# Design review: a minibinder for a Solirubrobacteraceae SET domain-containing protein

The target was a SET domain-containing protein from Solirubrobacteraceae, possibly a single domain of it.

Target sequence: MPEGLEIKEGPYGRGVFATRAFAAGEAVEHCPTLELPGDEVVGQLGDYVFGSNENEDDVILLLGYGMLYNHSSEANCEYVQEAPRVIMFQTLRAIEPGEELFIDYGEEWWSTRNRKPD

Starting binder sequence: SEAAKFARLYDYIRREYVATDELPTLSKALEEIYGSRGDVTPEQYAQITRIHQEVIRQVLADVAAEQ

Predicted structure:
């Protein structure tokens, strides 16, 4: 369970929420990843996986809370490829306890990889 | 050069952070350095990601030291 985070219902449905303050630029979660052929993913899991940057036939599963962050065009977090099999989520600004953490799936770099933003 | 990219990115991120209290995303940093996010090779993306993280750390440290 990632430290300082909790999953709960909020105004936008189930999401990832801070349980403590985070400074601007602070890593909130380091998610190990698994890359799989897309045809090996069935059912509801297909709604959560990320598209692969390197192979359009593959998908990426993020462990921890990595597939549970909700989208906002006013996102307060971003994710970056920290290492070959690790995606890190970090804050863009200071976060107060109780705030929901959002990412922006609509960034052009990411959205060209098989995942549509809202 | 890598030093020039660092300096450009530092100036950009510091300016935006001081003005808005928010860090620019990696996507905006790529656009600032290369002019187009679509033109970046995987190797360039990895390099800029590394530089971006290092610049963020430096900007935050410098701003904190200035109180």
């Amino acid at each position: 369970m990632p430290e300082g985070l909790e999953i709960k219902e909020g105004p936008y449905g189930r999401g990832v929420f801070a349980t403590r303050a985070f400074a601007a630029g602070e890593a909130v979660e380091h998610c190990p990843t698994l890359e799989l052929p897309g045809d090996e993913v069935v059912g509801q899991l297909g709604d959560y996986v990320f598209g692969s940057n390197e192979n359009e036939d593959d998908v990426i599963l993020l462990l921890g809370y990595g597939m549970l962050y909700n989208h906002s065009s006013e996102a307060n977090c971003e994710y970056v490829q920290e290492a070959p099999r690790v995606i890190m989520f970090q804050t863009l600004r200071a976060i107060e306890p109780g705030e929901e953490l959002f990412i922006d799936y609509g960034e052009e770099w990411w959205s060209t990889r098989n995942r549509k933003p809202d | 050069s890598e030093a020039a990219k660092f300096a450009r990115l530092y100036d950009y991120i510091r300016r935006e952070y001081v003005a808005t209290d928010e860090l620019p995303t990696l996507s905006k940093a790529l656009e600032e350095i290369y002019g187009s996010r679509g033109d970046v090779t995987p190797e360039q993306y990895a390099q800029i990601t590394r530089i971006h993280q290092e610049v963020i750390r430096q900007v935050l440290a410098d701003v904190a030291a200035e109180q």

All structures and binding outcomes described here were computed predictions, not measurements.

## 1. E22A and Q53I

The binder mutant E22A/Q53I scored far below the starting design, which remained the incumbent. E22 had formed a salt bridge with target R93, which alanine cannot do, while Q53 had only grazed target V80, M88 and Q90. The mutant could not be placed reliably, and neither mutation could be blamed individually.

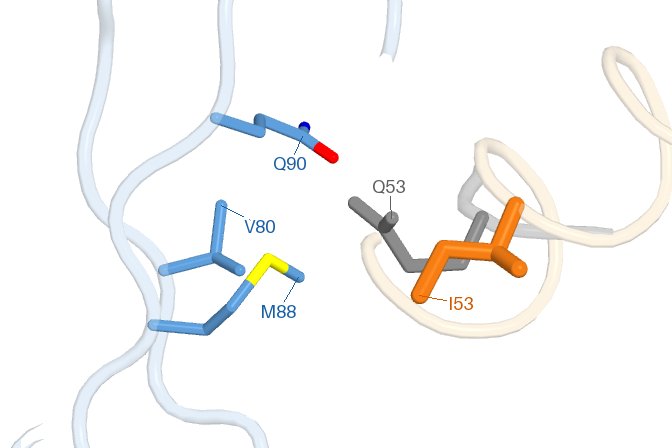
Q53I laid onto the earlier pose, with the old side chain gray, the new one orange and target V80, M88 and Q90 blue. Dashes in these pictures mark polar contacts in a single prediction; a bond that most other predictions lack is treated as absent in the text.

## 2. L26M

L26M greatly improved the modelled interface and became the incumbent. In helix 2, methionine kept leucine's backbone hydrogen bond to target E78, although the contact with target V80 was absent from this model. A flexible, unbranched side chain may have fitted more easily, but the contacts did not explain the gain.

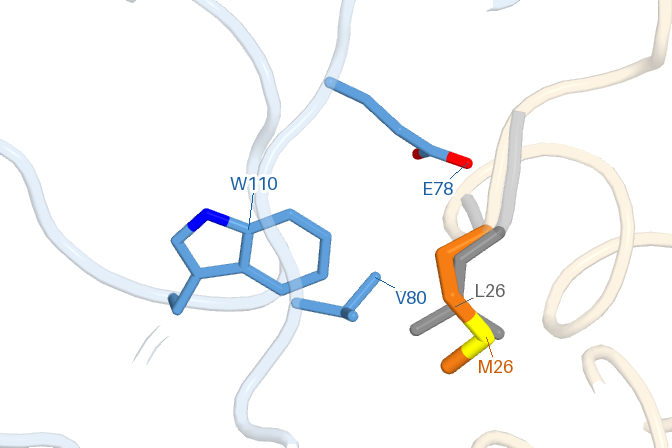
L26M with target E78, V80 and W110.

## 3. P42R

P42R was predicted to be strongly deleterious and was dropped. The helix 3 proline had made no stable contact with the target. Arginine hydrogen-bonded to the backbone of target Y48 and M67 and lay against both, along with F50 and Y105. These contacts arose in a different binding pose, so they were not simply additions to the existing interface.

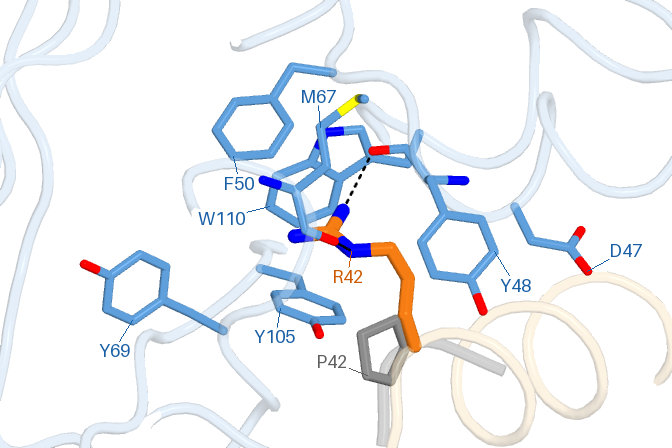
P42R, with the old binder laid onto the new pose, near target Y48, F50, M67 and Y105.

## 4. S27L and H52V

Together, S27L and H52V scored far below the incumbent. S27 in helix 2 had brushed target E107 and W109, and H52 in helix 3 had brushed target E78. Both mutations put nonpolar groups near acidic residues, a possible mismatch, but the mutant's placement was too uncertain to tell which mattered.

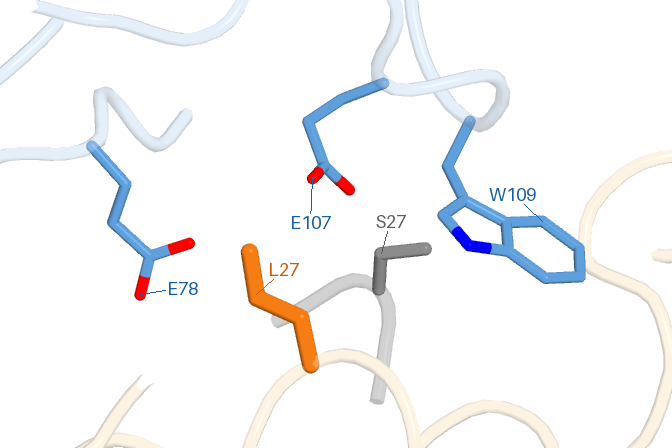
S27L laid onto the earlier pose, near target E78, E107 and W109.

## 5. S27W

With S27W, the modelled interface deteriorated sharply. Where serine had made only glancing contact, tryptophan rested against target E107, E108 and W110, and binder R37 also reached W110. The added contacts did not account for the loss; perhaps this acidic target loop accommodated a large ring poorly.

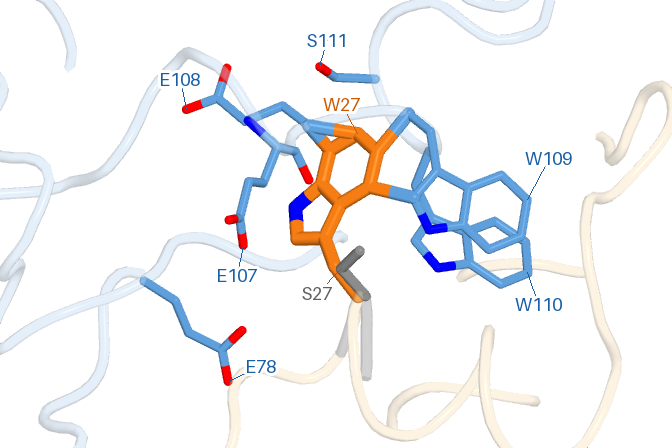
S27W with target E107, E108, W109 and W110.

## 6. S27M

S27M was expected to reduce affinity greatly. It exchanged serine's light contact with target E107 and W109 for a complex with no dependable pose. Since flexible methionine and rigid tryptophan both fared badly alone, the position appeared to favor a small or polar side chain.

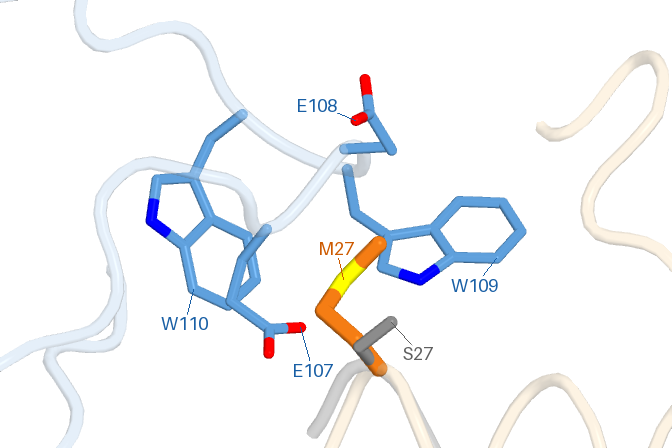
S27M laid onto the earlier pose, beside target residues E107 through W110.

## 7. Y17N

The Y17N mutant fell far below the incumbent. Y17, in helix 1, had rested on target A24, and with asparagine the binder's position became uncertain. A short amide probably could not replace the ring's cover of that small nonpolar residue.

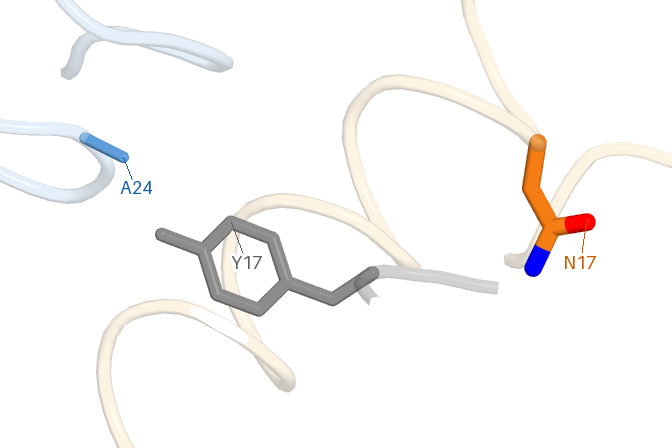
Y17N laid onto the earlier pose, with target A24.

## 8. P24K

A strongly deleterious effect was predicted for P24K. This loop proline had only skimmed target E78 and L92, yet the mutant had no reliable placement. Proline restricts the backbone, so it may have held neighboring binder L23 in position against the target.

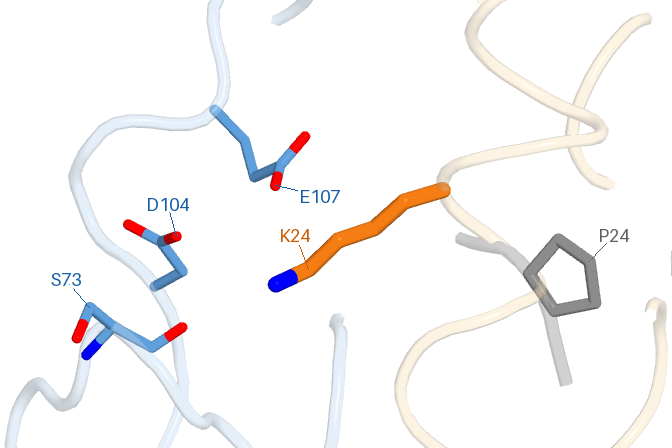
P24K laid onto the earlier pose, with target S73, D104 and E107.

## 9. Y12L and H52Y

Y12L with H52Y scored above the incumbent and replaced it. Binder position 12, in helix 1, made no consistent target contact with either residue. Histidine 52 had hardly reached target E78, whereas tyrosine lay against it and formed a hydrogen bond. The longer reach of the hydroxyl offered a plausible explanation, although neither mutation was tested alone.

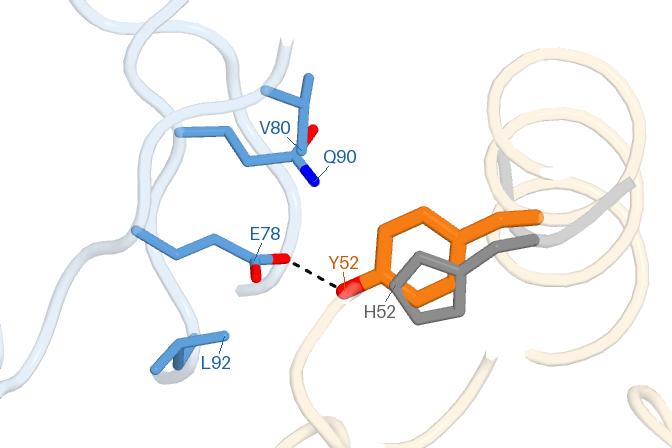
H52Y with target E78, V80, Q90 and L92.

## 10. E22R and L60K

The modelled interface deteriorated greatly with E22R and L60K. Binder E22 had lain against target R93, and L60 in helix 3 had grazed target A24. Arginine could have repelled R93, and lysine introduced charge near a nonpolar spot. Without a trustworthy pose or single mutants, both ideas remained conjecture.

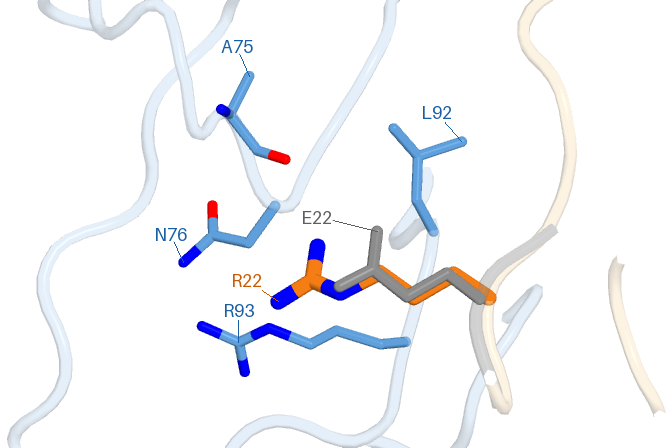
E22R laid onto the earlier pose, near target L92 and R93.

## 11. L23R

L23R was expected to cause a large loss of affinity. This loop leucine had nestled against target A24 and L92 and shared a backbone-to-backbone hydrogen bond with L92. The mutant could not be positioned with confidence, suggesting that a long, charged side chain suited this nonpolar patch poorly.

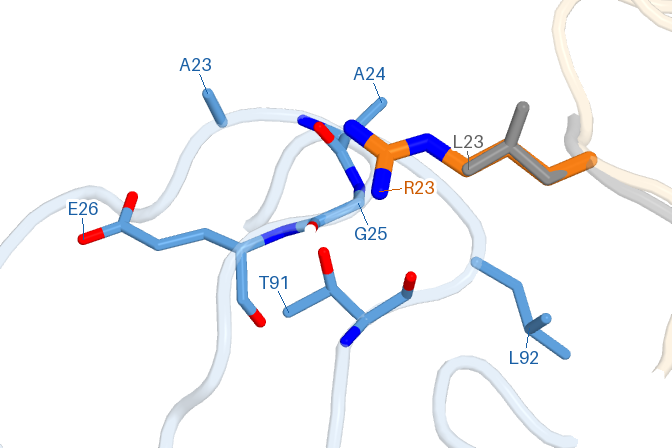
L23R laid onto the earlier pose, near target A24, T91 and L92.

## 12. L23F and R37I

The pair L23F and R37I scored far below the incumbent. Binder L23 had contacted target A24 and L92, while R37, in the loop after helix 2, had leaned on target W109. The resulting pose was unreliable. Phenylalanine may have been too bulky, or arginine's reach and charge may have been missed.

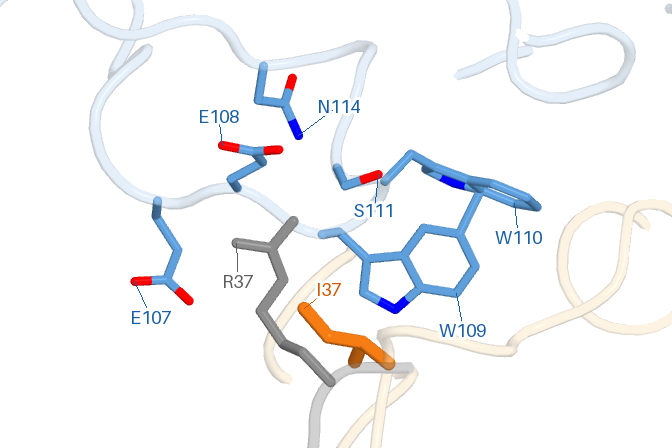
R37I laid onto the earlier pose, near target E107, E108, W109 and W110.

## 13. E22Y and L23H

E22Y with L23H was predicted to be deleterious, and the incumbent stayed. Y22 kept the contact with target R93, hydrogen-bonded to it and also touched L92. H23 retained its side-chain and backbone contacts with target L92 and hydrogen-bonded to the T91 backbone, but lost A24. Elsewhere, binder T25 hydrogen-bonded to target E107, and binder L60 settled on target A24. The new bonds may not have repaid the loss of leucine's nonpolar fit or glutamate's charge.

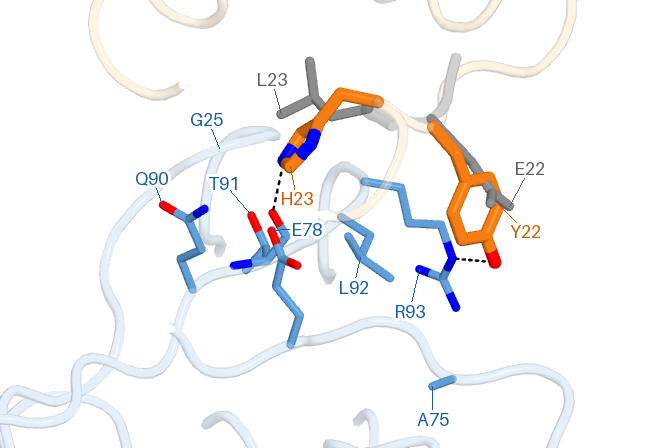
L23H and E22Y with target T91, L92 and R93.

## 14. G38K

G38K was expected to enhance affinity and was carried forward. The loop glycine had brushed target W109; lysine instead brushed R113, and binder R37 lost its contact with W109. These changes did not explain the gain, though extra positive charge near target E107 and E108, or a shift in the binder loop, might have helped.

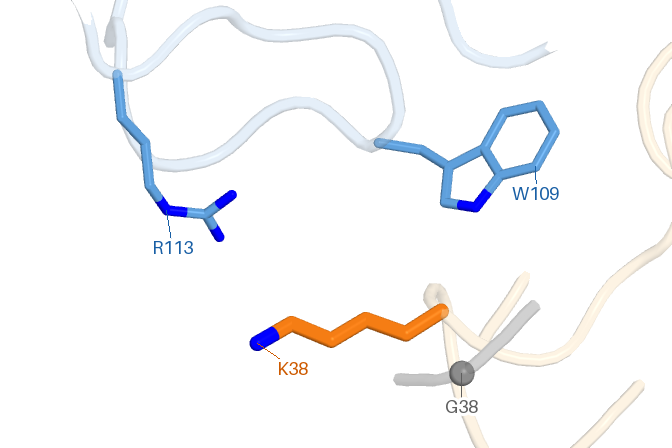
G38K with target W109 and R113.

## 15. R37Q

R37Q scored far below the new incumbent. There, R37 had lain against target E107 and formed a salt bridge with it. The shorter, neutral glutamine made only faint contact with target E107 and W109, pointing to a need for positive charge with enough reach.

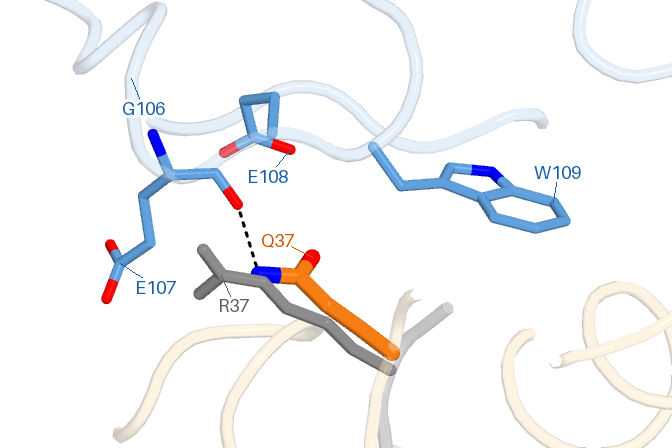
R37Q with target G106, E107, E108 and W109.

## 16. L23R and L30V

Combining L23R with L30V was predicted to be strongly deleterious, and the pose was again uncertain. Binder L30, in helix 2, had no persistent target contact, whereas L23 had engaged target A24 and L92. L23R alone had already caused a large drop, so the effect of L30V remained unknown.

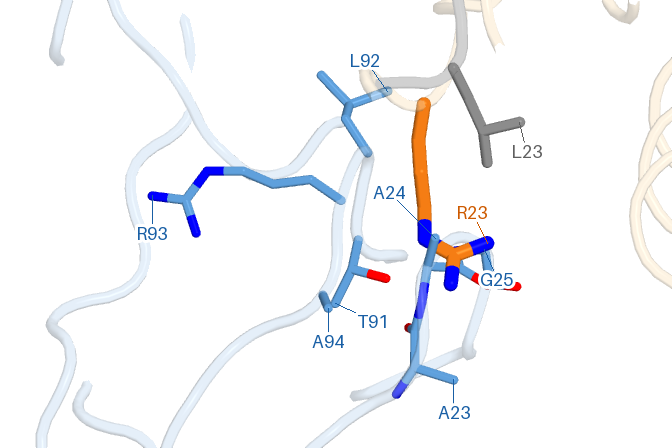
L23R laid onto the earlier pose, with target A24, G25, T91 and L92.

## The final design

The best design, from mutant 14, carried Y12L, L26M, G38K and H52Y. It scored far above the starting design and had a confidently predicted interface.

Final binder sequence: SEAAKFARLYDLIRREYVATDELPTMSKALEEIYGSRKDVTPEQYAQITRIYQEVIRQVLADVAAEQ

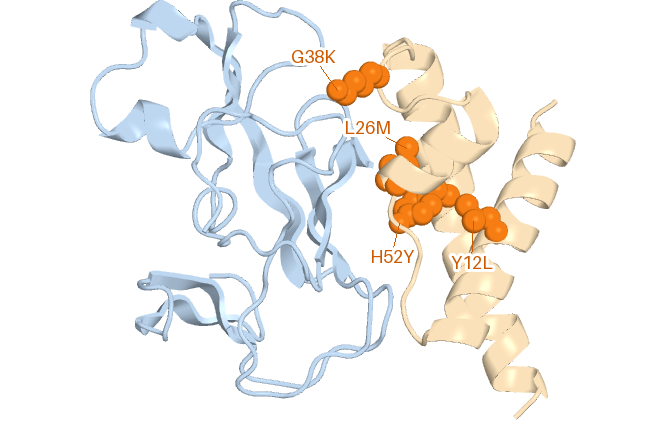
The final complex, with the target pale blue, the binder pale orange and side chains that differ from the start as orange spheres.

## What the predictions favored

At target A24 and L92, the predictions favored nonpolar cover: binder Y17 on A24, and L23 on both, with its backbone bonded to L92. Binder T25 also touched target L92, and acidic E22 lay against target R93, although position 22 was never changed alone.

At the target's strands, methionine was preferred to leucine at binder position 26, keeping the backbone bond to E78 and, in the final model, contacting V80. Tyrosine at 52, adopted alongside Y12L, hydrogen-bonded to target E78. Helix 3 also placed T49 on target V80 and P42 on E54, with Y45 hydrogen-bonded to the target's Q81 backbone and Q53 to Q90.

Around target E107, the predictions favored a small serine at binder position 27, bonded to the E107 backbone, a salt-bridging arginine at 37 and lysine over glycine at 38. They argued against large nonpolar residues at 27, arginine at 23, asparagine at 17, glutamine at 37, and basic replacements for P24 or P42. Extra contacts alone were a poor guide, since several mutants gained them and still scored below the incumbent.